# Shaping a nanobody against a bacterial sulfur carrier

The target is the molybdopterin synthase sulfur carrier subunit from Pseudomonadota, a small protein that delivers sulfur during molybdenum cofactor synthesis. The site spans a strand, a helix and neighboring loops.

Target sequence: MIHVKFFASVRERVGSAEMQLACPPGGFTVEEVLTMVEGQAMTELRDAHLLASLNQQHVSFTASVKDEDEVAFFPPVTGG

The binder is a 122-residue nanobody, with binding loops CDR1, CDR2 and CDR3.

Starting sequence: QVQLQESGGGLVQPGGSLRLSCAASGFTFTYLMDSWVRQAPGEGREWVSRIIAKGGITYYADSVKGRFTIARDNVKNTLYLLMDSLKSDDTAVYYCARLVFDGEPRKGGYYWGQGTQVTVSS

Predicted structure:
Amino acid sequence: MIHVKFFASVRERVGSAEMQLACPPGGFTVEEVLTMVEGQAMTELRDAHLLASLNQQHVSFTASVKDEDEVAFFPPVTGG
Amino acid sequence: QVQLQESGGGLVQPGGSLRLSCAASGFTFTYLMDSWVRQAPGEGREWVSRIIAKGGITYYADSVKGRFTIARDNVKNTLYLLMDSLKSDDTAVYYCARLVFDGEPRKGGYYWGQGTQVTVSS
């Protein structure tokens, strides 16, 4: 399974803190995961500020996701 | 009792065309993605094309870009792969697969068809 996590306002827009996806042959890109999440949640998450991590490391949306990876989506942290 | 059933495979000459179909039935959950995956003799499974359920955004492997077209008929609940300009290295068993949320909230699982053989030979 690929483990998908959502934080802060992204979590609120998705309506859940997490999701699990079976990993296909060849894996996914982070962008493909995001597109499926947007379809499932019936909402648009992608904007110029959306951030992603892969196994707790900041990545671009072109990064490759393999089985058992953790992908997270979150907004930028701005000072309080 | 979900099912995916492929059809339309066969023997075709290089440069020829085929249309594969995959009929989906028994799905009661929201699905996320349909895809075509192929497996050549002695090789692992290779993804070919994907179509996202909502919005219909399509993706293709580089090896088939410009030659293959994925399409979906939501009324007939049928996935298609239109294959043009076929080459010998397209010879493979072609599977359709559907990624759904199944059983548990926020968990997506794959369902696979049985496969249909495509052989490109002169």
């Amino acid at each position: 399974m690929i483990h998908v996590k959502f934080f802060a306002s992204v979590r609120e827009r998705v309506g859940s803190a997490e999701m699990q996806l079976a990993c296909p042959p060849g894996g996914f890109t982070v962008e493909e995961v995001l597109t499926m999440v947007e379809g499932q949640a019936m909402t648009e998450l992608r904007d110029a500020h959306l951030l992603a991590s892969l196994n707790q490391q900041h990545v671009s949306f072109t990064a490759s996701v393999k089985d058992e990876d953790e992908v997270a989506f979150f907004p930028p942290v701005t000072g309080g | 009792q979900v099912q995916l059933q492929e059809s339309g495979g066969g023997l075709v000459q290089p440069g020829g065309s085929l249309r594969l179909s995959c009929a989906a039935s028994g799905f009661t959950f929201t699905y996320l993605m349909d895809s075509w995956v192929r497996q050549a003799p002695g090789e692992g499974r290779e993804w070919v094309s994907r179509i996202i359920a909502k919005g219909g955004i399509t993706y293709y492997a580089d090896s088939v870009k410009g030659r293959f077209t994925i399409a979906r008929d939501n009324v007939k609940n049928t996935l298609y792969l239109l294959m043009d300009s076929l080459k010998s290295d397209d010879t493979a068993v072609y599977y359709c697969a559907r990624l759904v949320f199944d059983g548990e909230p926020r968990k997506g699982g794959y369902y696979w068809g049985q496969g249909t053989q495509v052989t490109v030979s002169s």

All structures here are computer models, and every binding effect is predicted from them rather than measured. Each step mutates the working design, the best so far. Initially that is the starting sequence, which has no reliable placement on the target.

## 1. K107G + Y110A

Once K107G + Y110A is introduced, the predicted interaction weakens. Both mutations strip large side chains from CDR3, but neither version docks convincingly, so contacts cannot explain the loss.

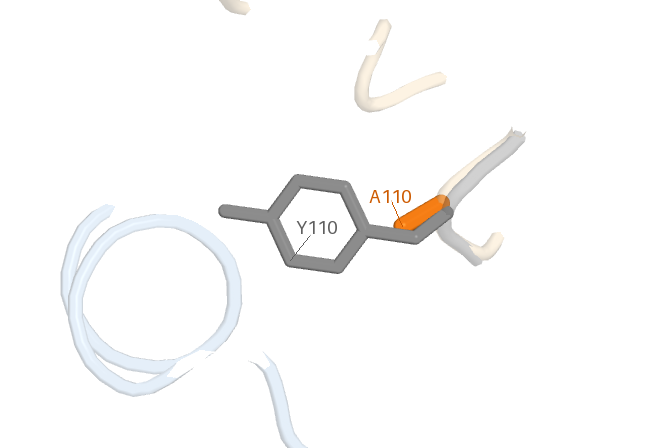
Y110A, overlaid with the old side chain gray and the new orange; target residues, blue in close-ups, are too distant to appear. Only one of the repeated predictions is pictured each time, with dashes for its possible hydrogen bonds; only those that persist from model to model count as bonds in the text.

## 2. R50H

For R50H, predicted binding is lower. A long, positive CDR2 side chain becomes a shorter, mostly neutral ring. Placement remains uncertain, and the starting sequence stays.

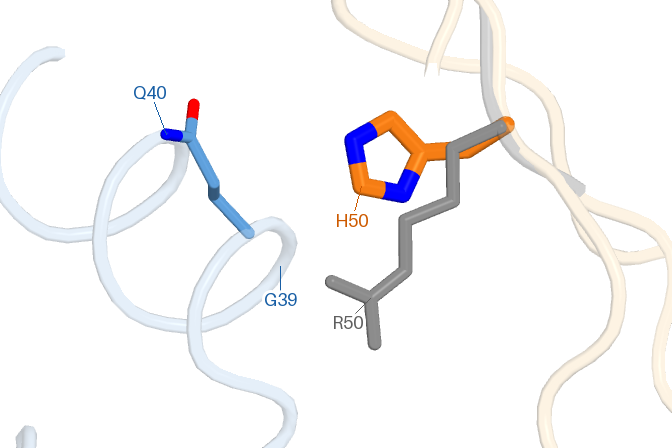
R50H, with the old binder overlaid on the new pose near target Gly39 and Gln40.

## 3. K107V + G109Y

With K107V + G109Y, predicted affinity rises. The binder now settles into a definite pose, its CDR3 Val107 grazing target Met1 and Gln20, and its Tyr109 brushing target Ala22.

Such light contacts hardly explain the gain. Valine and tyrosine both suit extended backbones, so they may help CDR3 lie along the target strand. The pair enters the working design.

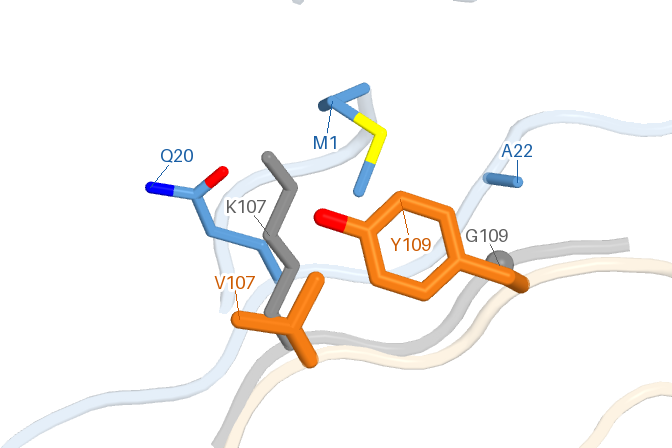
K107V + G109Y beside target Met1, Gln20 and Ala22.

## 4. L32W + K54R

The L32W + K54R variant is predicted to bind more loosely than the working design. Beforehand, Leu32 in CDR1 rests against target Met36 and Gln40, and Lys54 in CDR2 against target Gly39. Afterward, no clear pose emerges. The larger side chains may fit poorly against the helix.

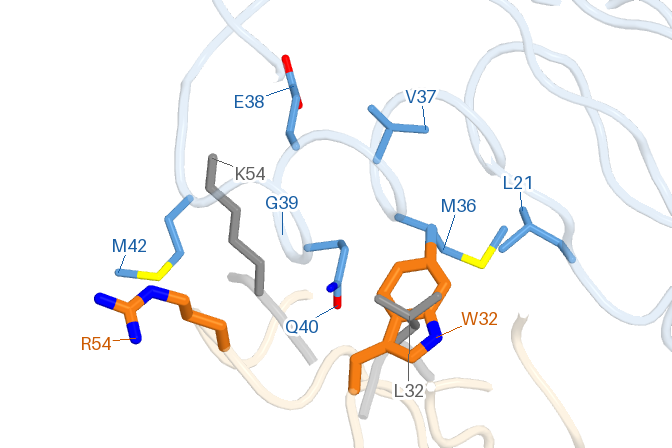
L32W + K54R near target Met36, Glu38, Gly39 and Gln40.

## 5. F101L + G108K

Introducing F101L + G108K into CDR3 decreases predicted affinity. Binder Phe101 normally meets target Met19, Leu21 and Gln40, while binder Gly108 forms backbone hydrogen bonds with target Gln20 and Ala22. The variant cannot be placed reliably, perhaps because a side chain at 108 crowds this close backbone pairing.

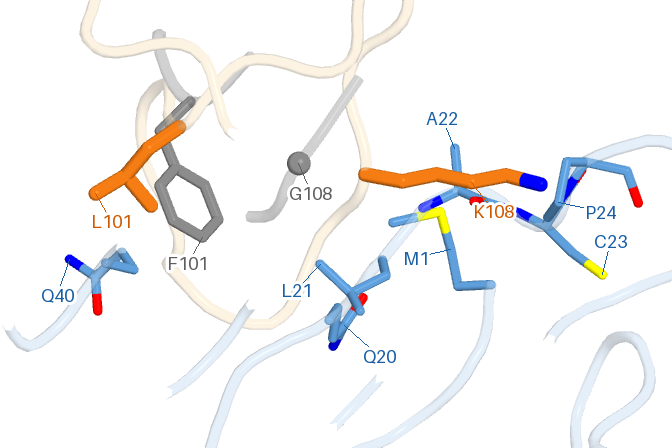
F101L + G108K on the earlier pose, near target Gln20, Leu21, Ala22 and Gln40.

## 6. L32F + M33I + R50L + G108Q

The complex bearing L32F + M33I + R50L + G108Q is predicted to be much looser. In the working design, Leu32 and Met33 share target Met36. Binder Arg50 forms a salt bridge with target Glu32, lies against Phe28 and hydrogen-bonds to the backbone of Pro25 and Gly27.

Leucine cannot supply those polar links, and glutamine may crowd the strand pairing. The pose becomes uncertain, with no single mutation clearly responsible.

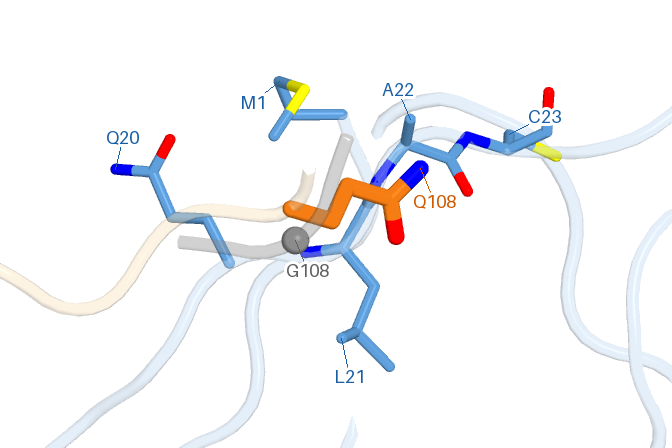
G108Q on the earlier pose, near target Gln20, Leu21 and Ala22.

## 7. F101L + Y110D

Once F101L + Y110D is introduced, the modelled interaction weakens sharply. Binder Tyr110 had covered target Ala22 and Pro24, and the variant has no dependable pose. A charged aspartate plausibly suits that nonpolar patch poorly, although the binder also loses its ring at 101.

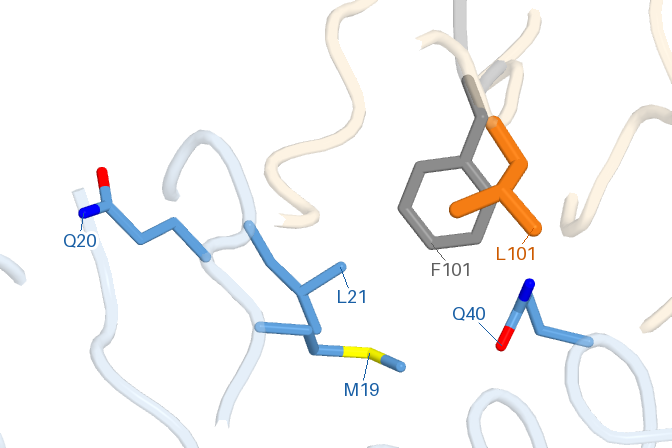
F101L on the earlier pose, near target Met19, Leu21 and Gln40.

## 8. R50P + Y59L

For R50P + Y59L, computed binding is far lower. In CDR2, Tyr59 had hydrogen-bonded to target Glu31 and leaned on Glu32, the salt-bridge partner of binder Arg50. Neither replacement side chain can donate a hydrogen bond, and proline may distort the backbone. No convincing pose remains.

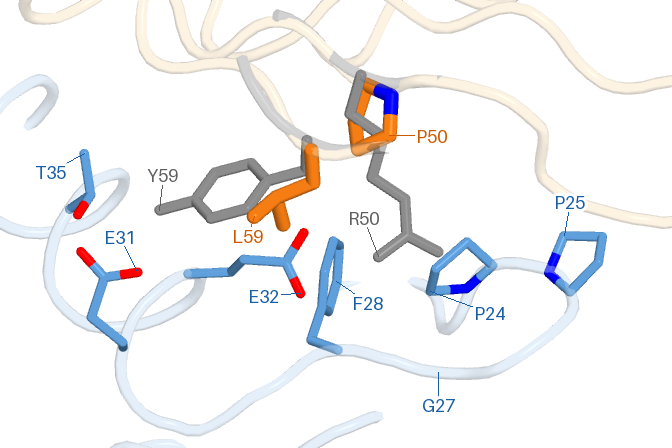
R50P + Y59L on the earlier pose, near target Phe28, Glu31 and Glu32.

## 9. R106I

With R106I, predicted affinity falls. This CDR3 position keeps its backbone bond to target Gln20 and its contact with Met19, while trading Ser16 for Gln40. Binder Val107 also settles against target Gln20. The contacts offer no obvious cause, though arginine's reach and polar tip may matter.

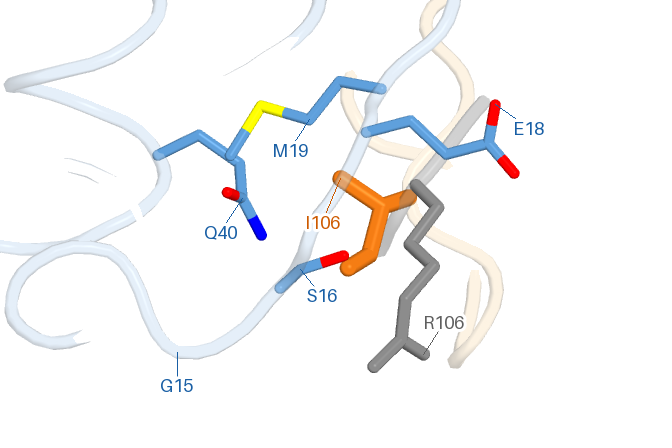
R106I beside target Ser16, Glu18, Met19 and Gln40.

## 10. R50H + F101L

The R50H + F101L variant is predicted to be about level with the working design, which stays. Binder His50 only grazes target Pro24, Phe28 and Glu32, and binder Leu101 retains just target Gln40.

These thinner contacts do not explain the tie. It does suggest that the partner mutations, more than F101L, drive the losses in steps 5 and 7.

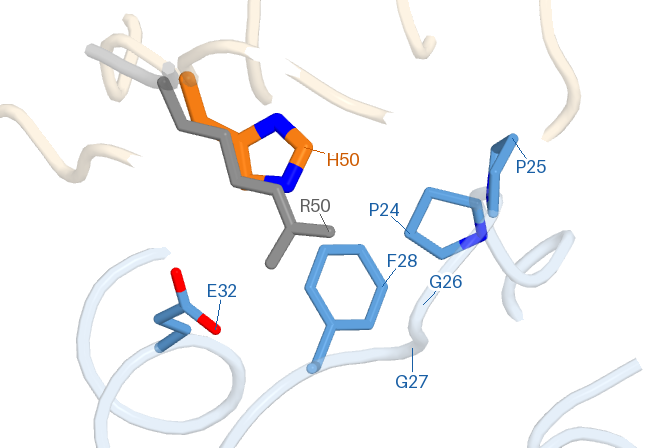
R50H beside target Pro24, Phe28 and Glu32.

## 11. G103P

Introducing G103P greatly increases predicted affinity. Neither glycine nor proline steadily touches the target from this CDR3 position. Elsewhere, binder Arg106 gains a hydrogen bond to the backbone of target Glu18, while binder Phe101 leaves target Leu21.

Proline restricts backbone motion, so it may hold the loop in a shape suited to binding. It joins the working design.

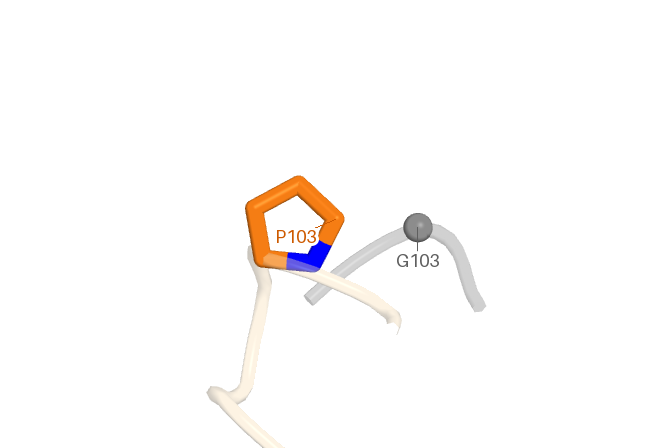
G103P, with the old binder overlaid on the new pose and no target residue close enough to draw.

## 12. M33E + A53V + G56N + F101Y

The complex bearing M33E + A53V + G56N + F101Y is predicted to be tighter. Binder Glu33 only skims target Phe28 and Met36, where methionine had packed, and binder Tyr101 keeps target Met19 and Gln40. CDR2 positions 53 and 56 make no lasting contact before or after.

Binder Ile52, Lys54 and Leu99 gain contacts with target Glu32, Thr35 and Met36 respectively, while binder Arg106 loses a hydrogen bond to target Gln40. Closer seating on the helix may explain the gain. All four mutations are carried forward.

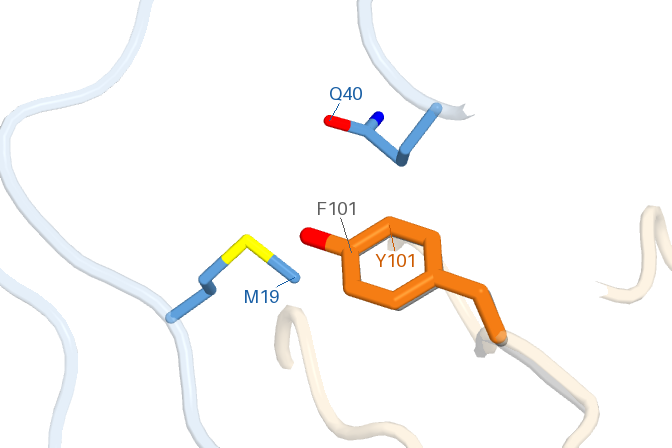
F101Y beside target Met19 and Gln40.

## 13. I52K + K54V

Once I52K + K54V is introduced, the predicted interaction weakens greatly. Binder Ile52 had nestled against target Glu32, Thr35 and Met36, while binder Lys54 formed salt bridges with target Glu38 and Glu44. The pair puts a charge at a packing position and removes one beside two acids, which may be why the pose becomes unclear.

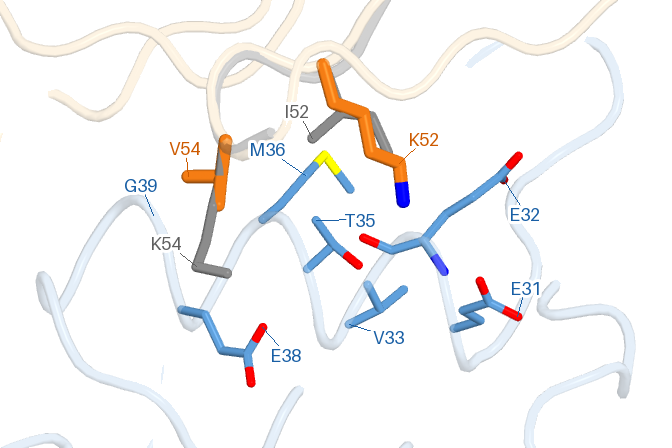
I52K + K54V on the earlier pose, near target Glu32, Thr35, Met36 and Glu38.

## 14. L32Q + R50Y + R106M + G108F

For L32Q + R50Y + R106M + G108F, predicted binding is much lower. All three loops change, at positions that held target Met36, Glu32 and the strand from Glu18 to Ala22. No trustworthy pose survives. Lost charges, poorer packing and crowding at binder position 108 could each contribute.

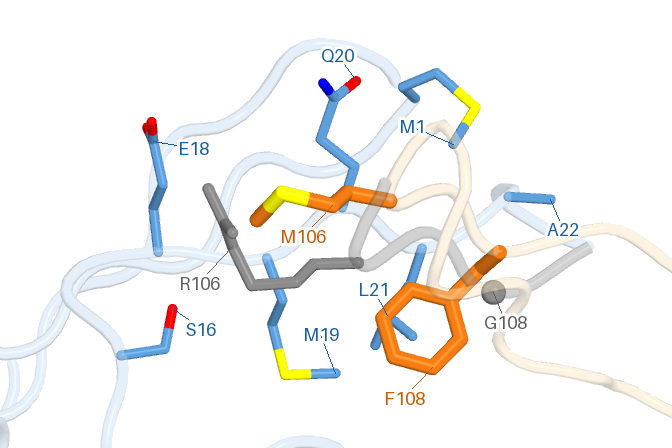
R106M + G108F on the earlier pose, near target Glu18, Met19, Gln20 and Ala22.

## 15. Y109R

With Y109R, predicted affinity stays about where it was. Either side chain merely brushes target Ala22, suggesting that this CDR3 position tolerates different chemistries. The working design keeps tyrosine.

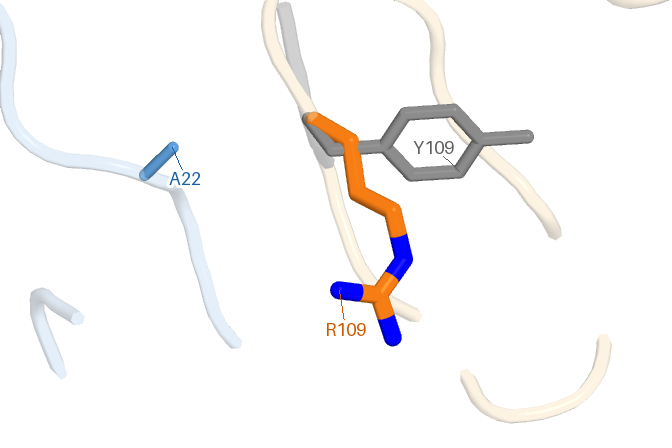
Y109R beside target Ala22.

## 16. N56G

The N56G variant is expected to bind far more loosely. Binder Asn56 has no persistent target contact, yet restoring glycine leaves the pose unresolved. This isolates one mutation from step 12 and shows that it matters in the working design, perhaps because glycine makes CDR2 too flexible.

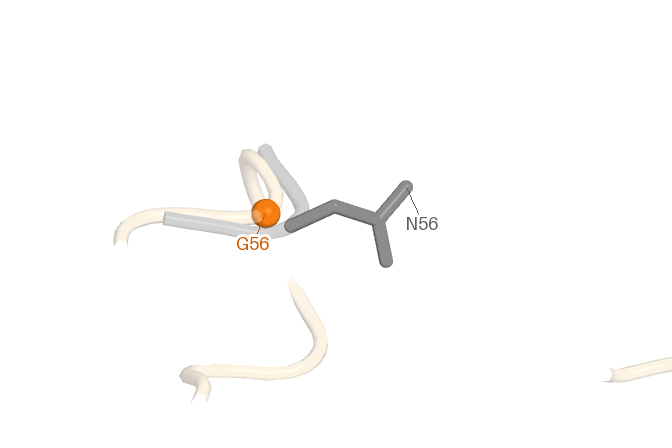
N56G on the earlier pose, with no target residue close enough to draw.

## 17. R50I

Introducing R50I sharply decreases predicted affinity. Isoleucine can reproduce neither arginine's salt bridge to target Glu32 nor its hydrogen bond to target Gly27, and docking becomes uncertain. Given histidine's tie in step 10, a flat, polar group may matter more here than charge alone.

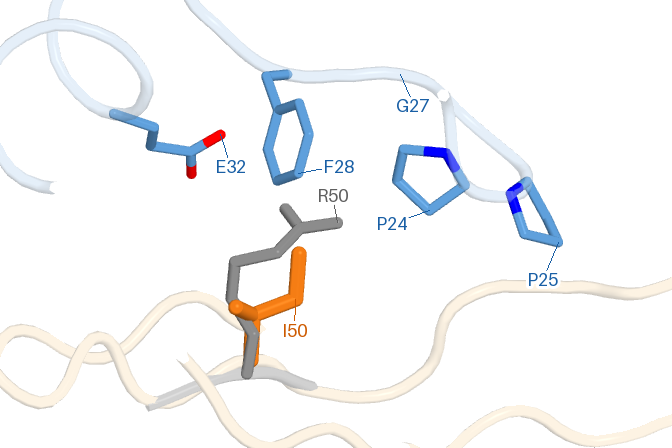
R50I on the earlier pose, near target Gly27, Phe28 and Glu32.

## 18. R50K + Y110N

The complex bearing R50K + Y110N is predicted to be far looser. Lysine keeps the charge facing target Glu32 but lacks arginine's flat tip, while asparagine offers little cover for target Ala22 and Pro24. Either could account for the loss of a clear pose.

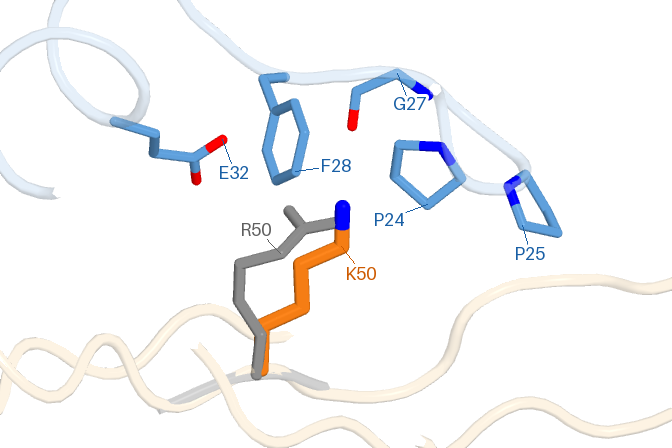
R50K on the earlier pose, near target Gly27, Phe28 and Glu32.

## What this target wants

The best design carries M33E + A53V + G56N + F101Y + G103P + K107V + G109Y. It has a confidently modelled interface and far better predicted binding than the start.

Final sequence: QVQLQESGGGLVQPGGSLRLSCAASGFTFTYLEDSWVRQAPGEGREWVSRIIVKGNITYYADSVKGRFTIARDNVKNTLYLLMDSLKSDDTAVYYCARLVYDPEPRVGYYYWGQGTQVTVSS

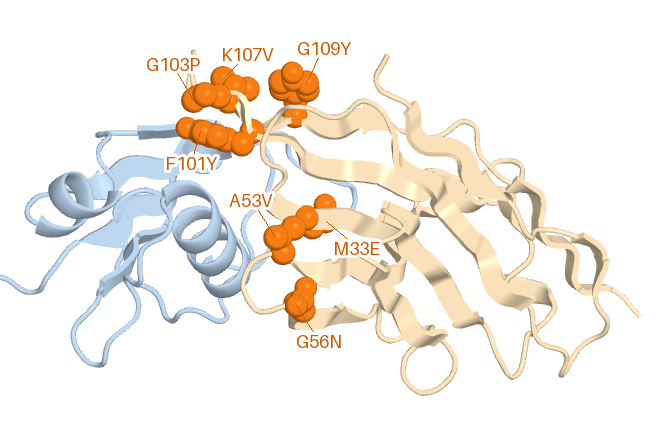
The final complex, with the target pale blue, the binder pale orange and mutated side chains as orange spheres.

Along the target strand, the predictions favor backbone pairing through binder Arg106 and Gly108, flanked by aromatic rings: Tyr101 on target Met19 and Gln40, and Tyr110 on target Ala22 and Pro24. Framework residues Arg45 and Trp112 rest on target Pro25.

Along the helix, they favor aliphatic binder residues Leu32, Ile52 and Leu99 around target Met36. Positive side chains meet the acids, with binder Arg50, accompanied by Tyr59, at target Glu32, and binder Lys54 at target Glu38 and Glu44. Away from direct contact, binder Pro103 and Asn56 are preferred, probably for loop shape.

In the binder, the predictions argue against glycine at 56 or 103 and isoleucine at 50 or 106. Less directly, since these changes come only in combinations, they also discourage replacing Leu32, Ile52 or Lys54, removing the ring at 110, or adding a bulky side chain at 108.